Variants of a nanobody designed against autophagy-related protein

Target, autophagy-related protein: MAKSSFKLEHPLERRQAEAARIREKYPDRIPVIVEKAERSDIPDIDKKKYLVPADLTVGQFVYVVRKRIKLSAEKAIFIFVKNILPPTAAMMSAIYEENKDEDGFLYMTYSGENTFGLL

Starting nanobody (numbered sequentially): QVQLQESGGGLVQPGGSLRLSCAASGFAFDWVDMSWVRQAPGEGREWVSRINDDGSTTYYADSVKGRFTIARDNVKNTLYLLMDSLKSDDTAVYYCARVVLISTSGYEYDYWGQGTQVTVSS

Here is the predicted structure of the unmutated complex.
């Protein structure tokens, strides 16, 4: 199940308006929503909304999320877009253009396991 | 450009209260965490409090827990610190700071205000 709690808490029109506002004011930034996969026991994150530089790589962003949840160095984290693990060398801007939601946000889900949606 | 301007400092007696404000502009204030950091005379900087982007989660240094309250108004782009039960040890310049979590160097703060002086004395 990949239903976003951000989408449940905010109507589509509100999400669209917010994404449009932030993209207009900061066109060089990518608006990203990061949420924990429902079935993972990895620590919760206390910040869902990220405004990332367009030239940041996926791998660099994974590092940011890792630091935010204070995950110990020996534990794995996987960050998915539409249930697929994106290449770490890809630019966040490229991921955004291919995968942005109808509301204008890019949704990413993190998990301690590389089996999102397969079980 | 990013601008942070603190205000509300002053001279107060022990046990007194003050409310600090930090006016923010030039960035998406409602998308970032903010902190208060203080520097007493002759001392290094000491973290005081942090608040997440929507204000739902707050954190405090042990030295101020129960006495200080951090808050933010994302409509007015303003950060607040309500300081109660002030002690002489709270005398410092208080800075608001923008938290940066996206950096290869791992920086915590990339912009600071000019500070506002809080002096607690009888």
């Amino acid at each position: 199940m990949a239903k976003s709690s951000f989408k449940l808490e905010h109507p589509l029109e509100r999400r669209q308006a917010e994404a449009a506002r932030i993209r207009e004011k900061y066109p060089d930034r990518i608006p990203v929503i990061v949420e924990k996969a429902e079935r993972s026991d990895i620590p919760d994150i206390d910040k869902k909304k990220y405004l990332v530089p367009a030239d940041l790589t996926v791998g660099q962003f994974v590092y940011v999320v890792r630091k935010r949840i204070k995950l110990s160095a020996e534990k794995a984290i996987f960050i998915f877009v539409k249930n697929i693990l994106p290449p770490t060398a890809a630019m966040m801007s490229a991921i955004y253009e291919e995968n942005k939601d109808e509301d204008g946000f890019l949704y990413m889900t993190y998990s301690g396991e590389n089996t999102f949606g397969l079980l | 450009q990013v601008q942070l301007q603190e205000s509300g400092g002053g001279l107060v007696q022990p046990g007194g209260s003050l409310r600090l404000s930090c006016a923010a502009s030039g960035f998406a204030f409602d998308w970032v965490d903010m902190s208060w950091v203080r520097q007493a005379p002759g001392e290094g900087r000491e973290w005081v409090s942090r608040i997440n982007d929507d204000g739902s989660t707050t954190y405090y240094a042990d030295s101020v827990k129960g006495r200080f309250t951090i808050a933010r108004d994302n409509v007015k782009n303003t950060l607040y610190l309500l300081m109660d039960s002030l002690k002489s040890d709270d005398t410092a310049v208080y800075y608001c700071a923008r938290v940066v979590l996206i950096s290869t160097s791992g920086y915590e703060y990339d912009y600071w205000g000019q500070g506002t002086q809080v002096t607690v004395s009888s």

All structures and effects on binding described here are computed, and none is measured experimentally.

1. N52T in CDR2 is predicted to be beneficial and becomes the running best. The asparagine hydrogen-bonds to the backbone of target loop residue D46, whereas the threonine rests against that residue. Binder R50 also gains a salt bridge to D46, suggesting that the compact threonine lets the two charges pair, which may more than repay the lost hydrogen bond.

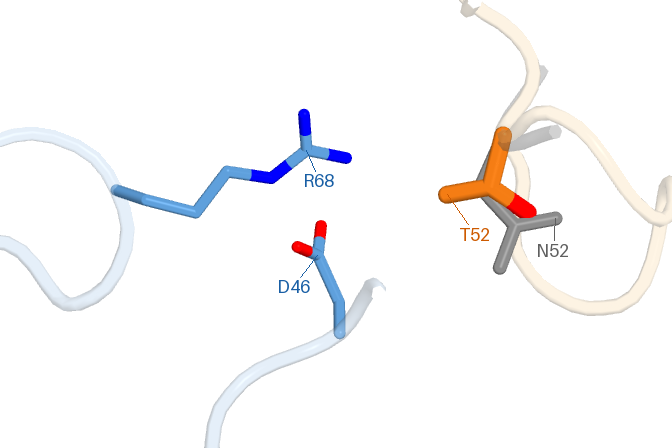
N52T beside target D46 and R68, with the old side chain in gray, the new one in orange and target residues in blue. Only one of the repeated predictions is pictured each time, with dashes for its possible hydrogen bonds; some don't hold up in repeat predictions, and the text doesn't count them.

2. D30E in CDR1 scores far below the running best. The aspartate forms a salt bridge with R21 on a target helix but also lies near the negative charge of target E18. The variant cannot be placed reliably on the target, so its contacts are unknown. Glutamate keeps the charge but extends it by one methylene, which might upset this balance of attraction and repulsion.

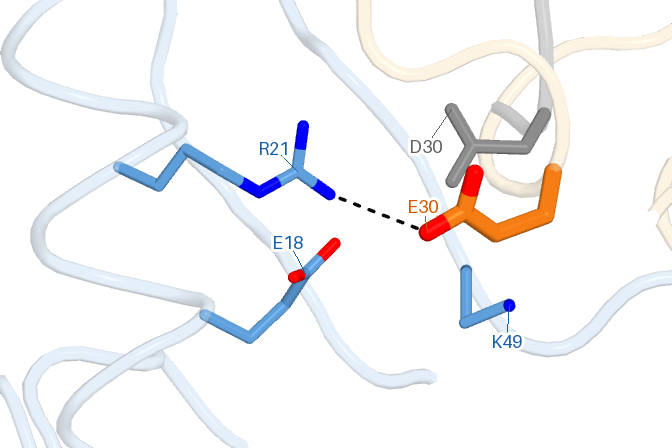
D30E with target E18, R21 and K49.

3. D30L/T52V/T104D is predicted to be strongly deleterious and is set aside. In the running best, binder D30 pairs with target R21, binder T52 touches target D46, and T104 in CDR3 lies against target Y63, with a backbone hydrogen bond between them. Leucine cannot form the salt bridge, valine removes a hydroxyl, and aspartate brings a charge to an aromatic contact. Any of these could matter, but no dependable model of the complex emerges.

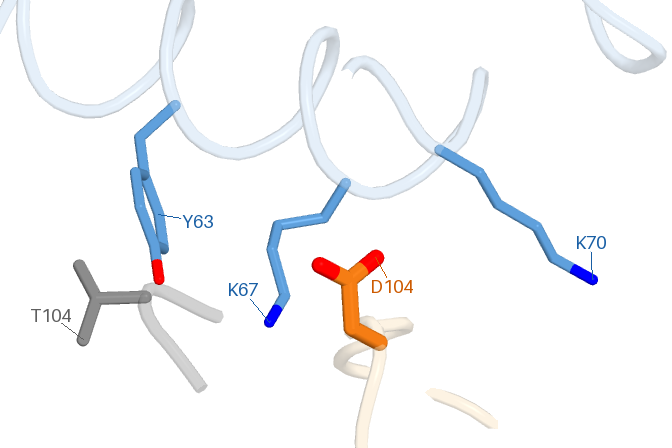
T104D overlaid on the earlier design's pose, with target Y63, K67 and K70.

4. W31Y/D53F/Y107F gives a large predicted loss. W31 in CDR1 nestles between target helix residues E18 and I22 and strand residues P31, K49, Y50, L51 and F105, and hydrogen-bonds to E18. Binder D53 forms a salt bridge with target K47, and binder Y107 hydrogen-bonds to target R68. The variant's binding mode is uncertain. It shrinks the ring in a largely hydrophobic pocket and removes two polar groups, and these effects cannot be separated.

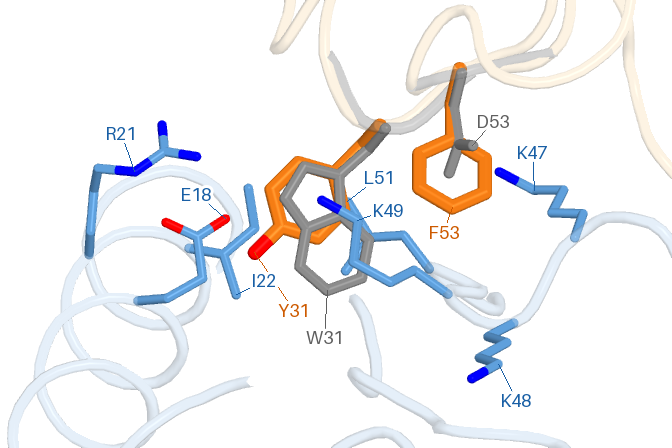
W31Y and D53F superposed on the earlier pose, near target E18, I22, K47, K49 and L51.

5. F27I/W31F/R50W is predicted to destabilize the complex severely. Binder F27 only grazes target Y26, while binder W31 fills the pocket and binder R50 pairs with target D46, albeit close to the like charge of target R68. The mutated residues cannot be located with confidence. Phenylalanine lacks the indole NH that can bond to target E18, and tryptophan cannot replace arginine's salt bridge, so either is a plausible contributor.

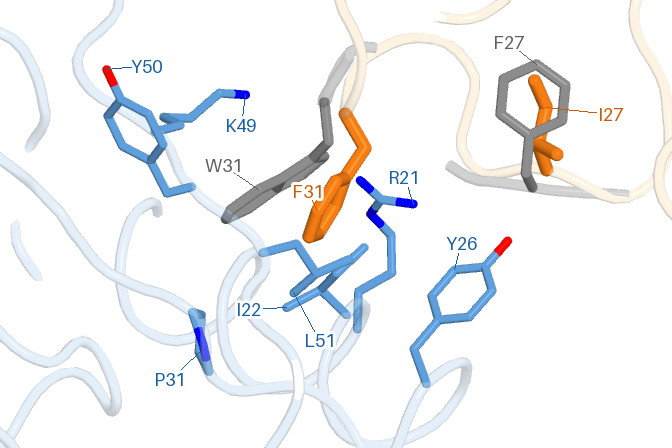
W31F and F27I placed on the earlier pose, with target I22, Y26, P31 and L51.

6. D53N/Y59F/S105N also scores far below the running best, which still carries only N52T. The CDR2 mutations remove the charge that pairs with target K47 and the hydroxyl that can bond to target D46, while S105 in CDR3 makes only marginal contact with target K67. A weaker hold on the target loop is a reasonable inference, although the variant yields no trustworthy pose.

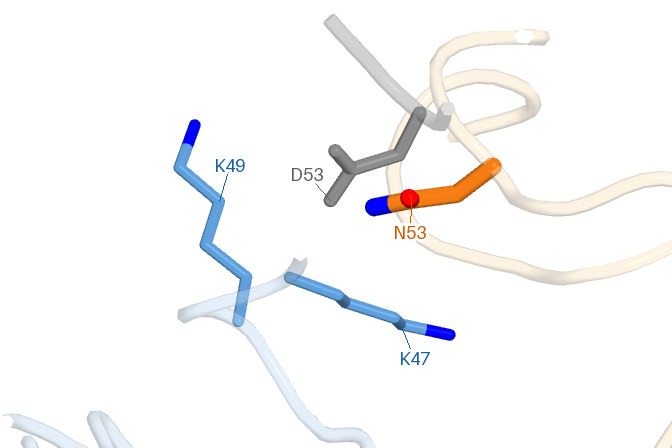
D53N with target K47 and K49.

7. D30N/L101V/I102L is predicted to stabilize the complex, and all three mutations are carried forward. Binder N30 gives up the salt bridge to target R21, but replaces repulsion from target E18 with a hydrogen bond and adds a backbone hydrogen bond with target K49. In CDR3, residue 101 keeps target Y50 and trades target V52 for K47. Residue 102 stays on the hydrophobic patch of target V52, P53 and V64, reaching F61 instead of L56. Some packing is lost, between binder W31 and target E18 and between binder D53 and target K47. This variant alone cannot assign the gain to one mutation.

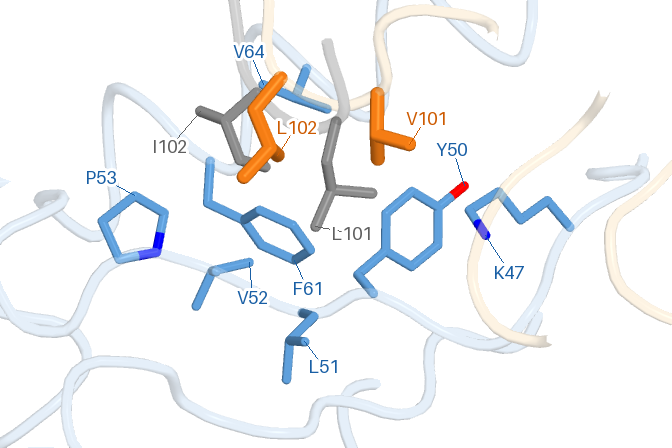
I102L and L101V with target K47, Y50, V52, P53, F61 and V64.

8. N30D is predicted to be deleterious, so the asparagine stays. The aspartate recovers the salt bridge with target R21, but loses the hydrogen bonds to target E18 and K49 and again faces the charge of E18. This reversion isolates position 30 and suggests that a neutral amide suits the mixed charges here better than a carboxylate.

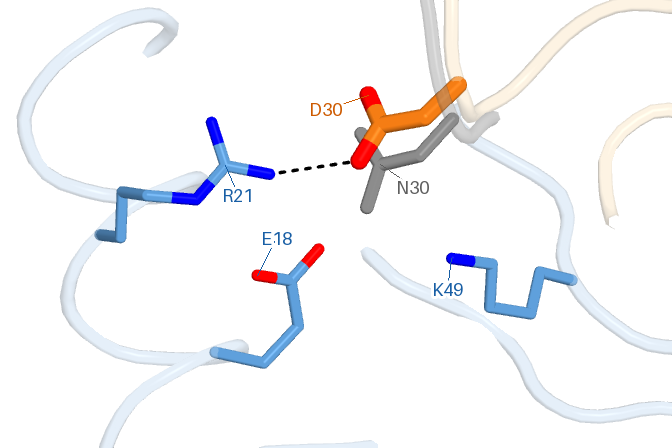
N30D with target E18, R21 and K49.

9. N30D/T57A/V101L scores below the running best. Binder D30 makes the same exchange of contacts as in variant 8. In CDR2, A57 brushes target D46 where threonine has no persistent contact, and binder L101 meets target K47 and Y50 just as valine does. The aspartate could account for the loss, leaving the effects of the other two mutations unresolved.

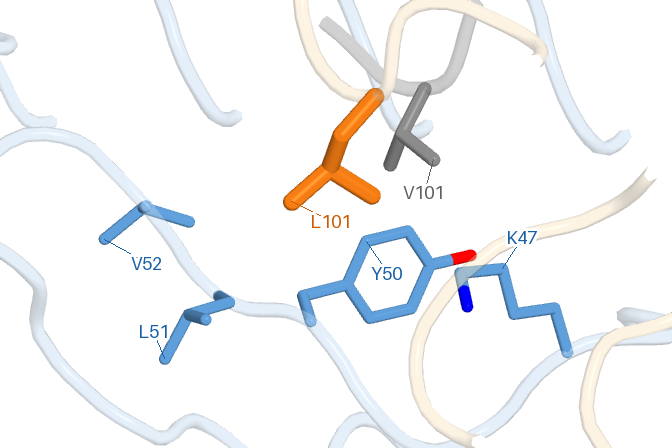
V101L with target K47, Y50, L51 and V52.

10. F29D/W31F/V101L produces a large predicted loss, with no reliable placement on the target. In the running best, binder W31 occupies the pocket and binder V101 touches target K47 and Y50. Binder F29 has no lasting target contact, but a phenylalanine here often supports the CDR1 fold, which a charge could disturb. W31F is shared with variant 5 and is again a suspect, though neither variant isolates it.

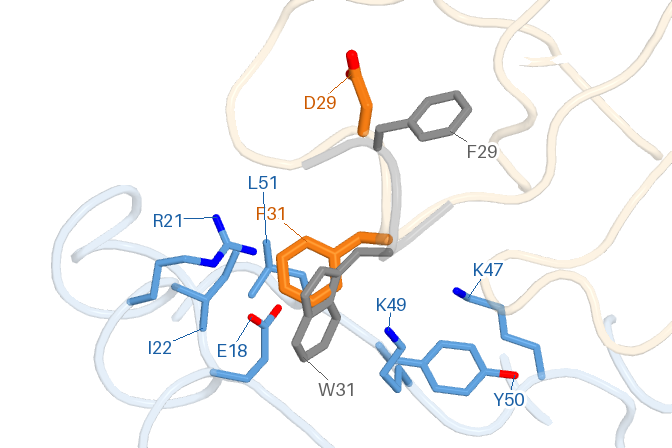
W31F and F29D overlaid on the earlier pose, with target E18, I22, K49, Y50 and L51.

11. N30D/W31Y/T52D is predicted to be highly deleterious. It alters the binder's hydrogen bonding at target E18, its pocket-filling ring and its packing against target D46 all at once. The new geometry is too uncertain to interpret, but the two aspartates would lie near those acidic target residues, so repulsion may compound the effect of the smaller ring.

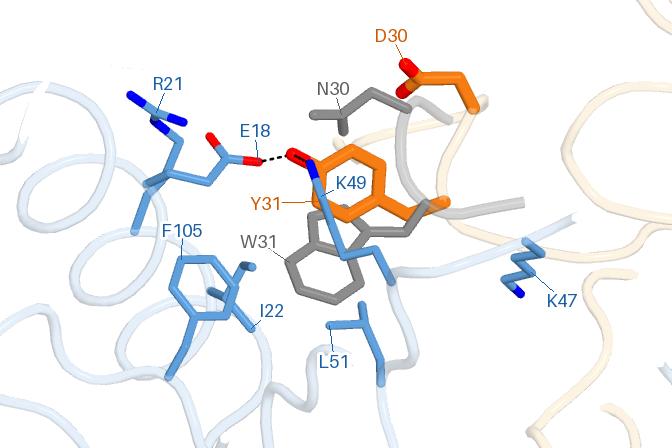
W31Y and N30D with target E18, R21, I22, K49, L51 and F105.

12. L102I scores far below the running best, which remains variant 7. The leucine lies against target V52, P53, F61 and V64, whereas the isoleucine variant has no well-defined binding mode. Isoleucine is accommodated in the starting design, next to binder L101, so the loss may reflect a poor fit beside binder V101, another β-branched residue.

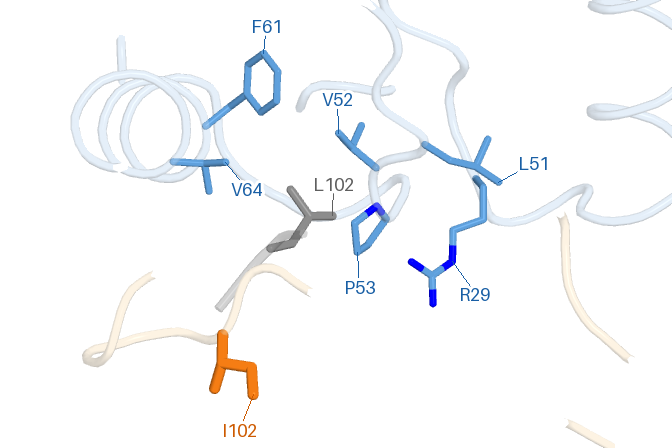
L102I superposed on the earlier pose, with target V52, P53, F61 and V64.

13. V100K/V101L/L102I yields a predicted gain and becomes the running best. Neither valine nor lysine at binder position 100 contacts the target consistently. Binder residue 101 shifts from target K47 and Y50 to V52, and residue 102 retains only target V64. These contacts do not explain the gain. The contrast with variant 12 indicates that the effect of I102 depends on its neighbors, but does not distinguish K100 from L101.

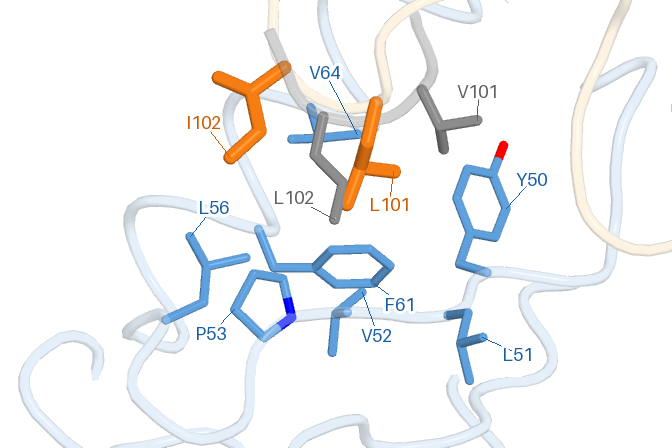
L102I and V101L with target Y50, V52, P53, L56, F61 and V64.

14. W31Y is predicted to destabilize the complex greatly. Tyrosine preserves the hydrogen bond to target E18, the backbone bond with target K47 and much of the packing, and also leans on E18, but it no longer reaches target P31 or F105. Neighboring binder N30 loses the hydrogen bonds it makes with target R21 and K49 in the running best. The larger indole therefore appears both to fill the pocket and to position the adjacent part of CDR1.

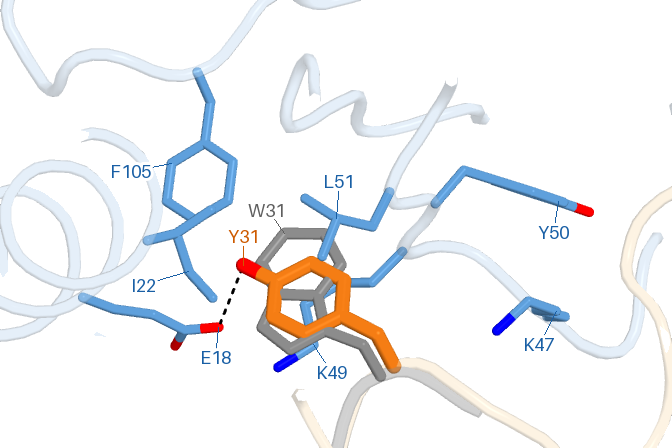
W31Y with target E18, I22, K47, K49, Y50, L51 and F105.

15. A28T/T52N/T58I gives a large predicted loss and is not retained. Binder A28 sits against target Y26, sharing a backbone hydrogen bond with it, binder T52 touches target D46, and binder T58 has no stable target contact. No convincing pose is obtained. T52N undoes the favorable mutation of variant 1, and a branched residue at position 28 may crowd Y26, but their shares of the loss are unknown.

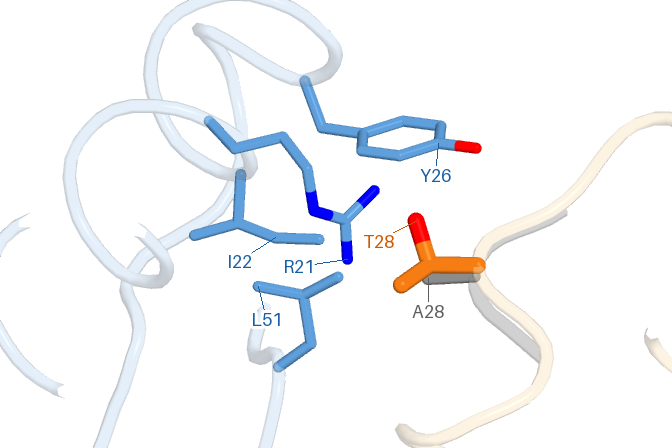
A28T placed on the earlier pose, with target R21, I22, Y26 and L51.

Variant 13 is the best overall. It differs from the starting nanobody by D30N/N52T/V100K, scores far above it and has a confidently predicted interface.

Final sequence: QVQLQESGGGLVQPGGSLRLSCAASGFAFNWVDMSWVRQAPGEGREWVSRITDDGSTTYYADSVKGRFTIARDNVKNTLYLLMDSLKSDDTAVYYCARVKLISTSGYEYDYWGQGTQVTVSS

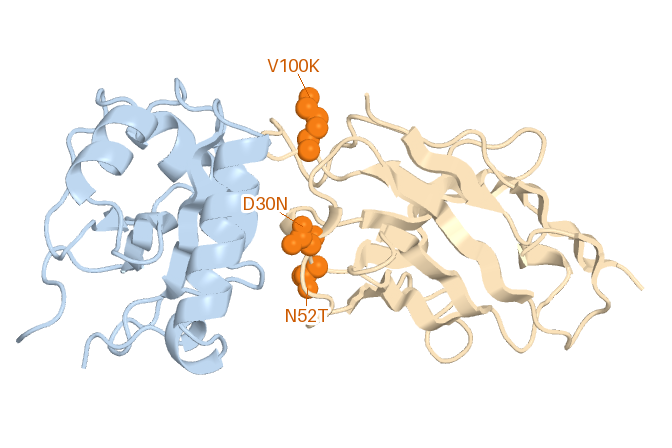
The final complex, with the target in pale blue, the binder in pale orange and side chains that differ from the start as orange spheres.

For this target, the predictions favor a CDR1 with tryptophan at position 31, filling the pocket lined by target I22, P31, L51 and F105. Beside it they favor a neutral hydrogen-bonding asparagine at position 30, facing target E18 and R21, while a small alanine at 28 rests on target Y26. In CDR2, threonine is preferred to asparagine at position 52 and joins R50 and Y59 around target D46. Binder D53 and D33 complement target K47 and R68, although these charge pairs are not tested individually. In CDR3, aliphatic residues at 101 and 102 cover target V52 and V64 and are best chosen together with position 100, with K100, L101 and I102 the highest-scoring combination. The predictions argue against an acidic residue at 30, a smaller aromatic ring at 31 and isoleucine at 102 following two valines. More tentatively, they disfavor removing the polar groups that engage target D46 and K47.